# A nanobody against the helical face of an MmcQ/YjbR protein

The surface this nanobody covers is built mostly from helices, with some strand and loop residues alongside. It belongs to an MmcQ/YjbR family DNA-binding protein from Nocardia neocaledoniensis.

Target sequence: MEVTGEDVRAVVASLAETVEQFAWGMPIFKVAGKLFLTLPEEETSMAVRCPIIDRDELVLAEPAKFWIADHEANNPWVRVRLAALDDREELTAIVTDSWRLAAPRALLEDAGS

Starting nanobody: QVQLVETGGGLVQAGGSLRLSCAASGSIYRLNGIGWFRQAPGKEREFVATIIIVLDAAYYADSVKGRFTISRDNGKNMVYLQMHSLKPEDTAIYYCAAVSSMVLKLPQFYAYWGQGTQVTVSS

Modelled complex:
């Protein structure tokens, strides 16, 4: 099964307070005004929030799926190759984690309680 | 800080059913998922199932698909693993675990662990 930008949009649509916009020549996604996902490269990849320590471990563990863009080396973002993902559940986990990192605490408490 | 307490383990005949419970407390809002790993004697901990909290979306190991179901209650403080069609190879200590990362299948990404509950499936 091949994960696409349409699958990404489906997951984002299921998450609270999300908006799709267009900026920097690509689709971008915000939660409550804060950027958490972009779809660059004709939607063949995505960029998501990820703490730098975790990102470095992900790239080591699964370099076919994850990489660091040169201009993002010091920013807490990781690149994800959509075609390399195993299934939609893996996509859902990645998108939801990025949304969680950007979402205000009040929104997280509603969703987790 | 998250605390996890498992209950529901025991001895069951092959083909039988058990329901494991995990009571979660603390900063649940910081988590991406809560789920289950298991460890048989002499083996590595292996992924069983995890639920993505904000979406109630379930993720399963291939070896348990169709036999096990993970769920949460309405209060969202309890996570359950309903096990059906149990086999002797399901015998293990089952651990509730919680993750605040995007990787659900690898135990090194799980920051919080319960003490475990024994499941023994006799033939």
């Amino acid at each position: 099964m091949e994960v696409t930008g349409e699958d990404v949009r489906a997951v984002v649509a299921s998450l609270a307070e999300t908006v799709e916009q267009f900026a920097w020549g690509m689709p971008i996604f915000k939660v409550a005004g804060k950027l958490f996902l972009t779809l660059p490269e004709e939607e063949t990849s995505m960029a998501v929030r990820c703490p730098i320590i975790d990102r470095d471990e992900l790239v080591l563990a699964e370099p076919a799926k994850f990489w660091i863009a040169d201009h993002e080396a010091n920013n807490p973002w990781v690149r994800v190759r959509l075609a390399a993902l195993d299934d939609r559940e893996e996509l859902t986990a990645i998108v939801t984690d990025s949304w969680r990192l950007a979402a205000p605490r009040a929104l997280l408490e509603d969703a987790g309680s | 800080q998250v605390q996890l307490v498992e209950t529901g383990g025991g001895l069951v005949q092959a083909g039988g059913s058990l329901r494991l419970s995990c009571a979660a407390s603390g900063s649940i809002y910081r988590l991406n998922g809560i789920g289950w790993f298991r460890q048989a004697p002499g083996k590595e901990r292996e992924f069983v199932a995890t639920i993505i909290i904000v979406l109630d979306a379930a993720y399963y190991a291939d070896s348990v698909k169709g036999r096990f179901t993970i769920s949460r209650d309405n209060g969202k403080n309890m996570v359950y693993l309903q096990m059906h069609s149990l086999k002797p190879e399901d015998t293990a200590i089952y651990y509730c675990a919680a993750v605040s990362s995007m990787v659900l299948k690898l135990p090194q990404f799980y920051a919080y662990w319960g003490q475990g509950t024994q499941v023994t499936v006799s033939s």

All structures and binding effects here come from computation, and none has been measured. Numbering is sequential along each chain, without an antibody scheme. Substitutions are always in the binder, and each variant is compared with the template, the best design up to that point.

## The Glu57 edge and the Leu15 patch

The first variant has isoleucine in place of Phe109, a CDR3 residue resting on the target's Glu57 and Leu58. The complex is predicted to form much less readily. Isoleucine only grazes Leu58 and loses Glu57, probably because it lacks the ring's reach.

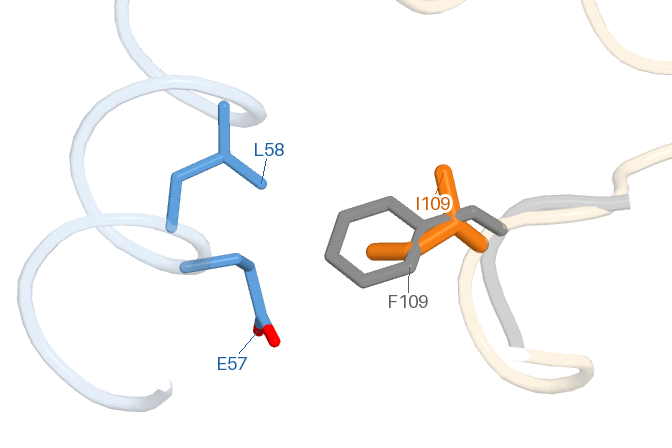
Isoleucine in place of Phe109 by target Glu57 and Leu58, with the old side chain gray, the new one orange and the target's residues blue. In every panel, a dashed line is a polar contact in that particular model; the discussion ignores those that don't recur across predictions.

Next come serine in place of Leu55, which lies in CDR2 against target Ser14 and Leu15, and tyrosine in place of Gln108, which brushes target Glu57 from CDR3. The modelled complex is far looser. Tyrosine settles against Glu57, while serine leaves its patch and just reaches target Thr92. Lost hydrophobic cover is a plausible cause, though the substitutions are not separated.

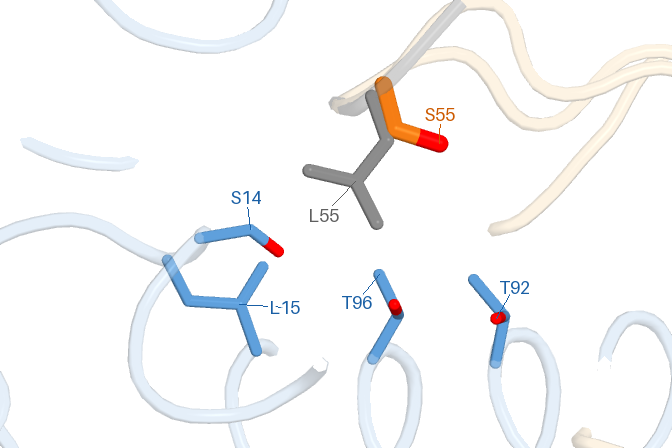
Serine in place of Leu55, with target Ser14, Leu15, Thr92 and Thr96.

Lysine in place of Gln108 alters that light Glu57 contact alone. The predicted verdict is neutral. Lysine only skims target Ala61 and makes no salt bridge, suggesting a peripheral position.

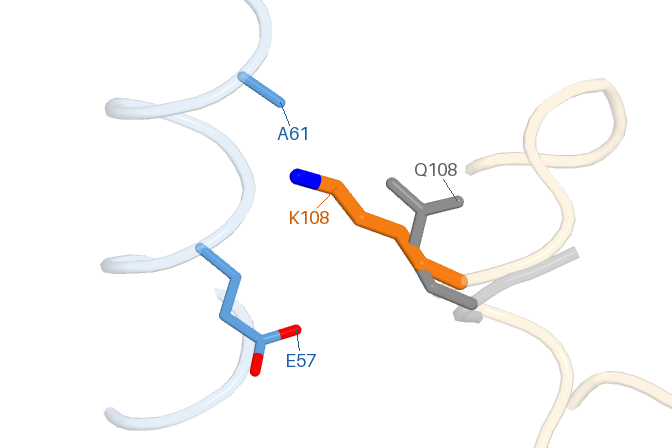
Lysine in place of Gln108, near target Glu57 and Ala61.

With phenylalanine in place of Leu55, over target Ser14 and Leu15, the complex is expected to form about as readily. The ring keeps both and adds target Val11 and Thr92, but binder Val54 loses target Trp99, so gains and losses may cancel.

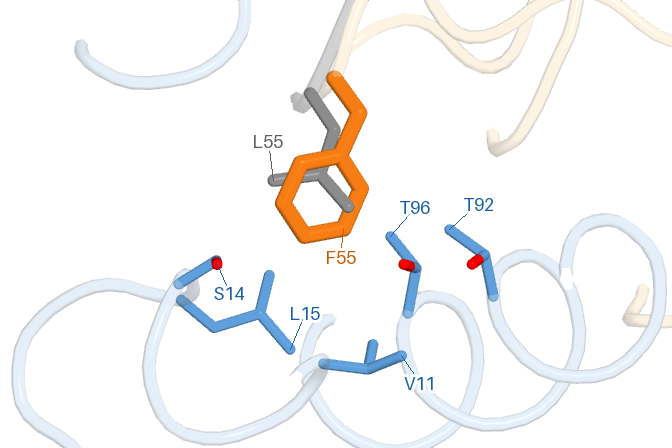
Phenylalanine in place of Leu55, among target Val11, Ser14, Leu15 and Thr92.

## The stretch from Ala93 to Glu109

One CDR1 variant combines leucine in place of Arg30 with arginine in place of Asn32. Arg30 hydrogen-bonds through its backbone to target Arg100, while Asn32 bonds to the backbone of target Ala93 and lies against Asp97. The predicted complex is far looser, with no reliable pose. Arginine may be too long for asparagine's close fit, but either substitution could be responsible.

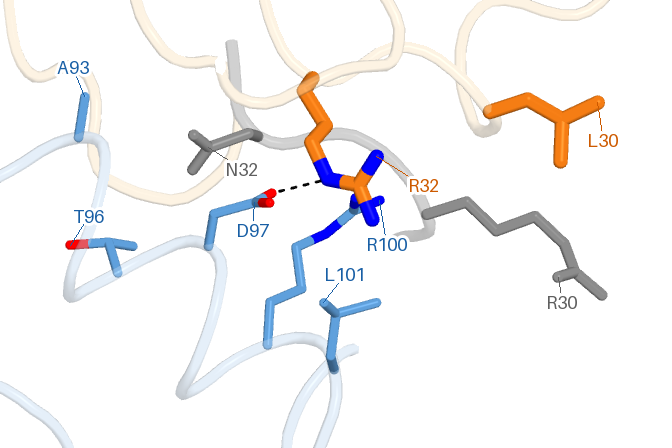
Leucine in place of Arg30 and arginine in place of Asn32, by target Ala93, Asp97 and Arg100.

Glutamine in place of Tyr29 removes a CDR1 ring lying on target Arg105 and Leu108. This is computed to be destabilizing. Glutamine meets target Glu109 instead, and presumably cannot replace a flat face spread over leucine and the arginine stem.

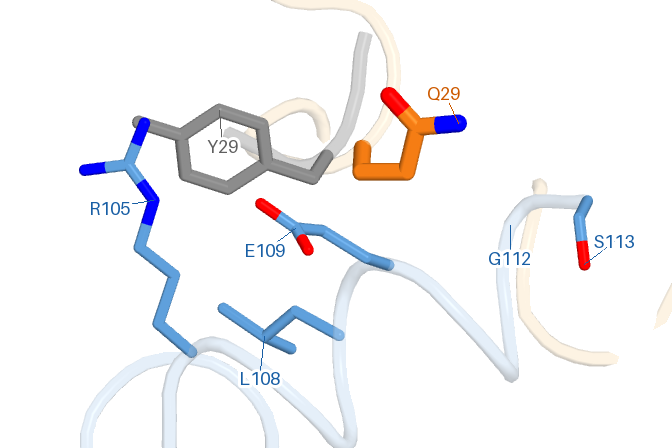
Glutamine in place of Tyr29, near target Arg105, Leu108 and Glu109.

Alanine in place of Ser100 changes a CDR3 residue whose backbone bonds to target Arg100. The complex is predicted to form more readily, and this variant becomes the template. The backbone bond persists, so the contacts do not explain the gain; shedding a hydroxyl with no target partner may help.

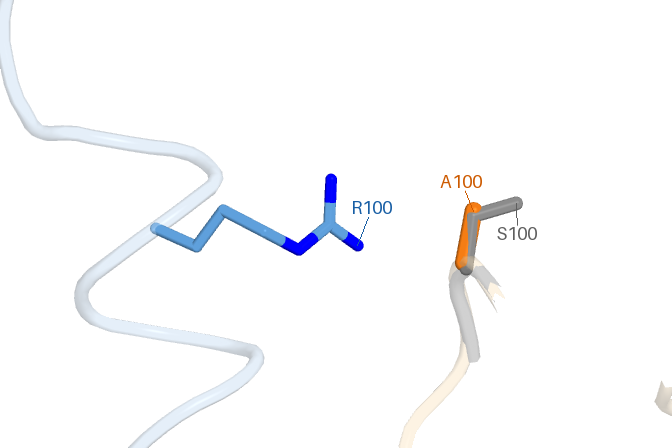
Alanine in place of Ser100, beside target Arg100.

## The Phe66 pocket and the Thr92 flank

Phenylalanine in place of Met102 alters a CDR3 residue nestled among target Cys50, Leu58, Phe66, Val78, Ile94 and Asp97, with a backbone bond to Asp97. The modelled complex is looser. The ring gains target Ala93 but loses Cys50, Val78 and that bond, and binder Asn32 loses its bond to Ala93. A rigid ring apparently cannot follow the pocket as flexible methionine does.

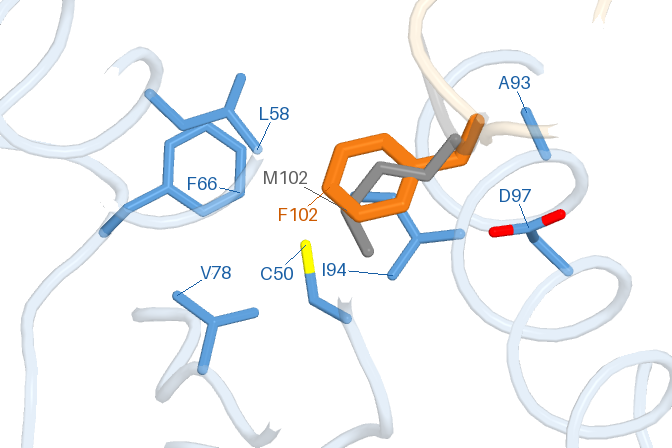
Phenylalanine in place of Met102, among target Cys50, Leu58, Phe66, Val78 and Ile94.

Tyrosine in place of Leu55 returns to target Ser14 and Leu15. The prediction is strongly destabilizing, and no dependable pose emerges. Since phenylalanine is tolerated on the earlier template, the hydroxyl is the likely problem, whether crowded or buried without a partner.

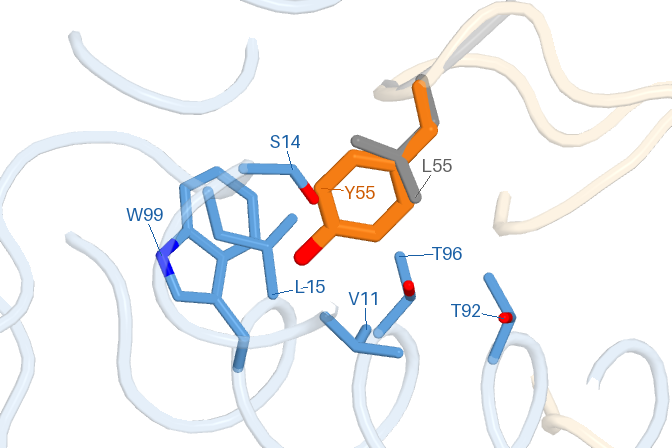
Tyrosine in place of Leu55, laid onto the template's pose near target Val11, Ser14, Leu15 and Trp99.

Another variant pairs glycine in place of Arg30, the backbone partner of target Arg100, with glutamate in place of Tyr59, which lies in CDR2 on target Glu89 and Thr92. The complex is expected to form far less readily, and its pose is uncertain. Glutamate would face an acidic patch and glycine could loosen CDR1, but their effects cannot be told apart.

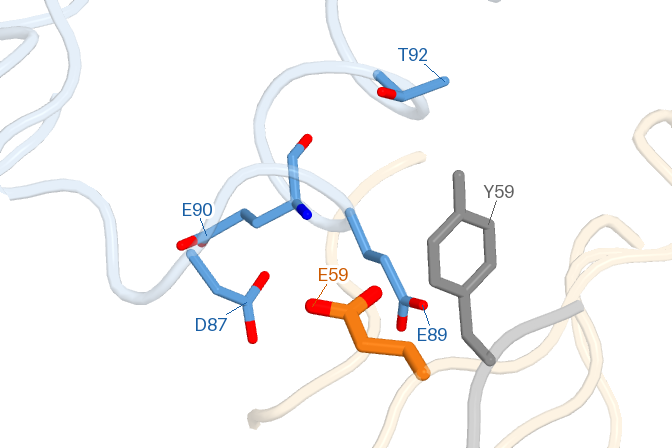
Glutamate in place of Tyr59, near target Asp87, Glu89, Glu90 and Thr92.

## Around Asp97 and Arg100

Asparagine in place of Ser101 lengthens a CDR3 residue in faint contact with target Asp97 and Arg100. The predicted complex is tighter, and the substitution joins Ala100 in the template. Asparagine also approaches target Asp54 and Leu58. Its amide may suit this largely polar spot, though such light contacts explain little.

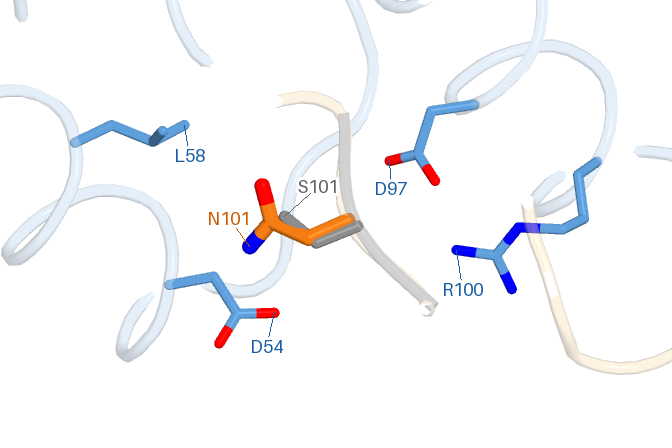
Asparagine in place of Ser101, with target Asp54, Leu58, Asp97 and Arg100.

Glutamate in place of Arg30 reverses the charge at the backbone link to target Arg100. The computed effect is neutral. The bond survives, suggesting that the main chain matters here more than the charge.

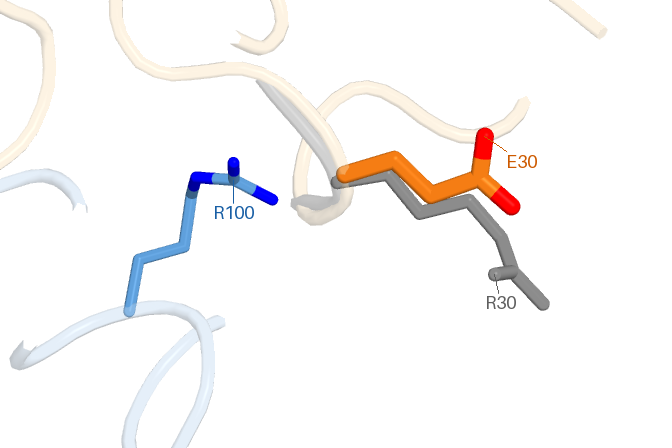
Glutamate in place of Arg30, beside target Arg100.

With aspartate in place of Asn32, at target Ala93 and Asp97, the complex is predicted to form much less readily. No trustworthy pose results. Aspartate is nearly the same size but cannot donate a hydrogen bond and brings negative charge beside Asp97, so this site probably needs both the amide's size and its chemistry.

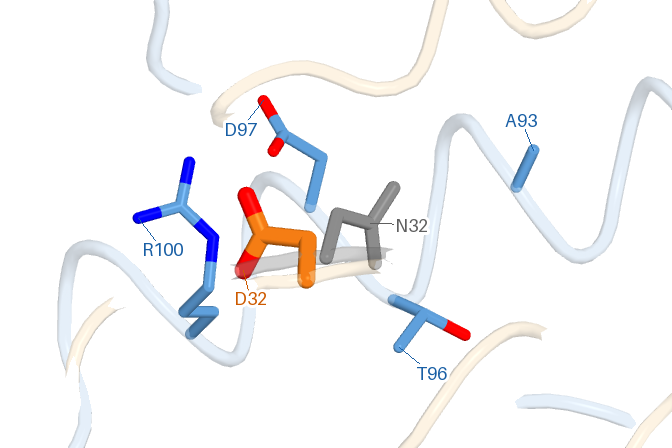
Aspartate in place of Asn32, laid onto the template's pose by target Ala93, Thr96 and Asp97.

## The helices bearing Glu57 and Ala93

Lysine in place of Gln108 is tried on the present template, where glutamine skims target Ala61. The modelled complex is essentially as tight as before. Lysine makes the same faint contact, again consistent with a peripheral role.

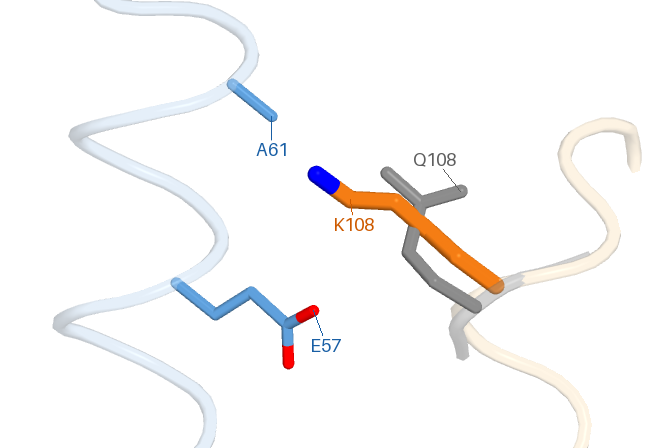
Lysine in place of Gln108, by target Glu57 and Ala61.

Lysine in place of Phe109 removes a ring now covering target Glu57, Leu58 and Ala61. The predicted verdict is neutral. Lysine forms a salt bridge with Glu57, and binder Lys105 gains one with target Glu89. Charge pairing seems to repay the lost packing, which isoleucine cannot do.

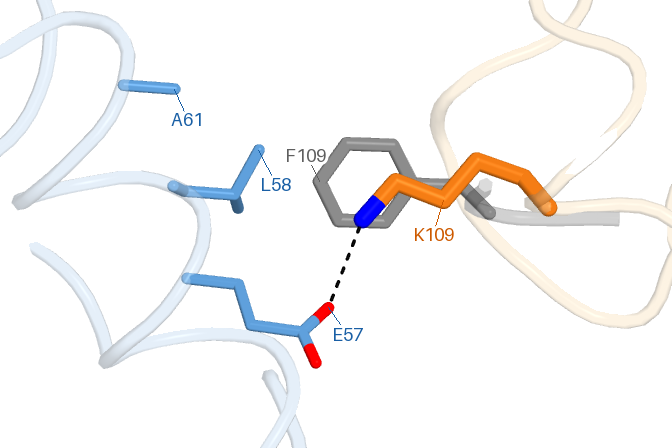
Lysine in place of Phe109, with target Glu57, Leu58 and Ala61.

Leucine in place of Ile52 reshapes a CDR2 contact with target Thr92, Ala93 and Thr96. The complex is expected to form about as readily. Only Thr96 stays in contact, so the exact hydrophobic shape appears to matter little.

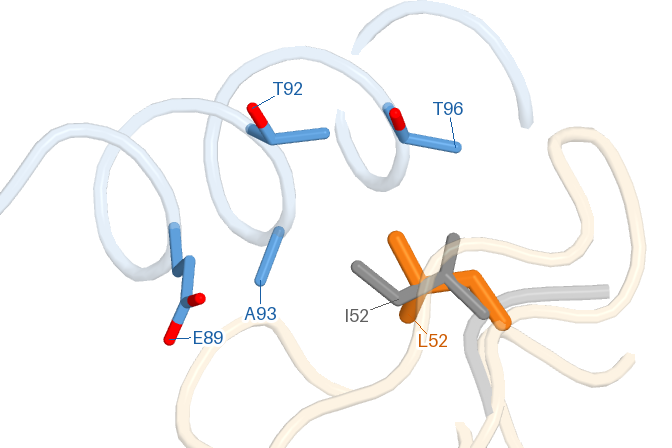
Leucine in place of Ile52, near target Thr92, Ala93 and Thr96.

Threonine in place of Asn101 changes the residue loosely bordering target Asp54, Leu58, Asp97 and Arg100. The predicted complex is looser. Threonine sits against Asp54 alone, and binder Tyr29 loses target Glu109 and a hydrogen bond to Arg105. The short, branched side chain may shift how the binder sits.

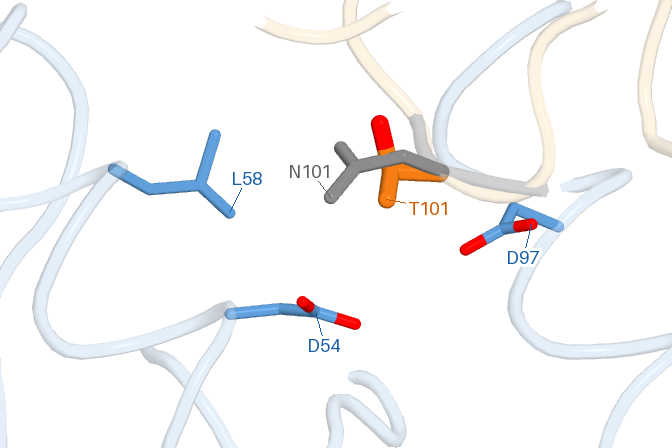
Threonine in place of Asn101, near target Asp54, Leu58 and Asp97.

Tyrosine in place of Leu31, a CDR1 residue grazing target Arg100, comes with isoleucine in place of Leu104, a CDR3 residue on target Ala93. The pair is computed to be stabilizing and enters the template. Both positions keep their contacts. Binder Asn32 gains a hydrogen bond to target Thr96 and binder Leu55 also reaches it, while binder Ala100 loses its bond to Arg100. A small reseating may explain the gain, which neither substitution can claim alone.

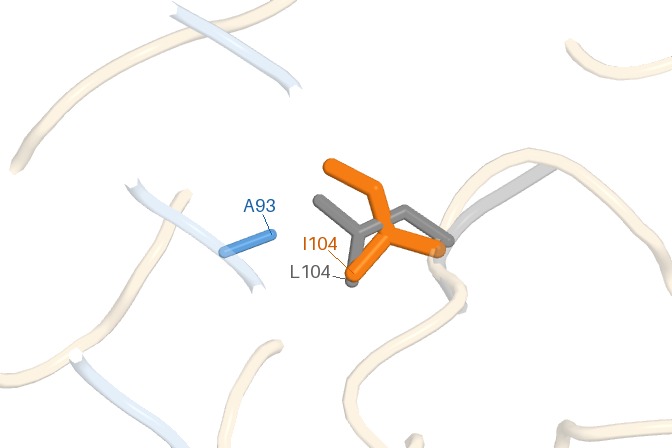
Isoleucine in place of Leu104, beside target Ala93.

Serine in place of Asn101 restores the original residue near target Asp54, Leu58, Asp97 and Arg100. The complex is predicted to form less readily. Serine falls short of Asp54. Since threonine touches Asp54 and also does worse, asparagine's advantage probably lies in its longer amide side chain more than in that contact alone.

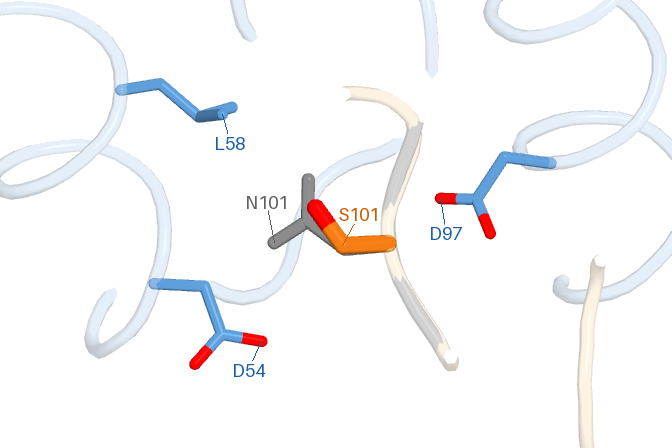
Serine in place of Asn101, with target Asp54, Leu58 and Asp97.

## The whole interface

The best design carries Tyr31, Ala100, Asn101 and Ile104. It is predicted to bind far better than the starting nanobody, with a confidently modelled interface.

Its sequence is: QVQLVETGGGLVQAGGSLRLSCAASGSIYRYNGIGWFRQAPGKEREFVATIIIVLDAAYYADSVKGRFTISRDNGKNMVYLQMHSLKPEDTAIYYCAAVANMVIKLPQFYAYWGQGTQVTVSS

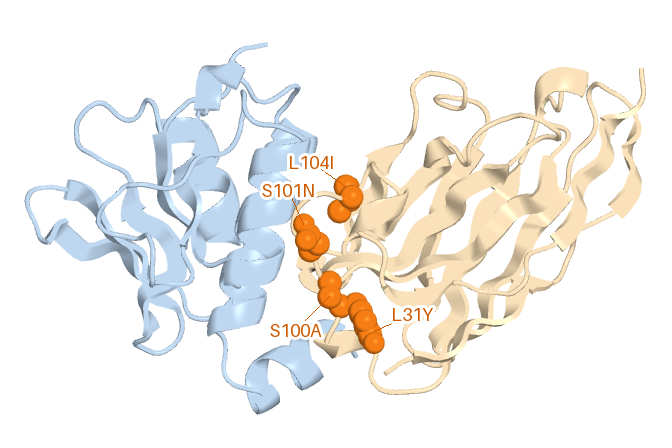
The final complex, target pale blue and binder pale orange, with side chains that differ from the start as orange spheres.

The predictions favor flexible methionine at binder position 102, in the target's Phe66 pocket, and asparagine at 32, bonding to target Ala93 and Thr96. They favor tyrosine at 29 over target Arg105 and Leu108, and leucine or phenylalanine at 55 over target Leu15. Position 109 does best engaging target Glu57, through either a ring or a positive charge. Alanine is preferred at 100 and asparagine at 101, while Tyr31 and Ile104 are supported only together. Positions 30, 52 and 108 show some tolerance.

The predictions argue against aspartate at 32, glutamine at 29, tyrosine at 55, serine or threonine at 101, phenylalanine at 102 and isoleucine at 109. Serine at 55, arginine at 32 and glutamate at 59 also deserve caution, although each is seen only alongside another substitution.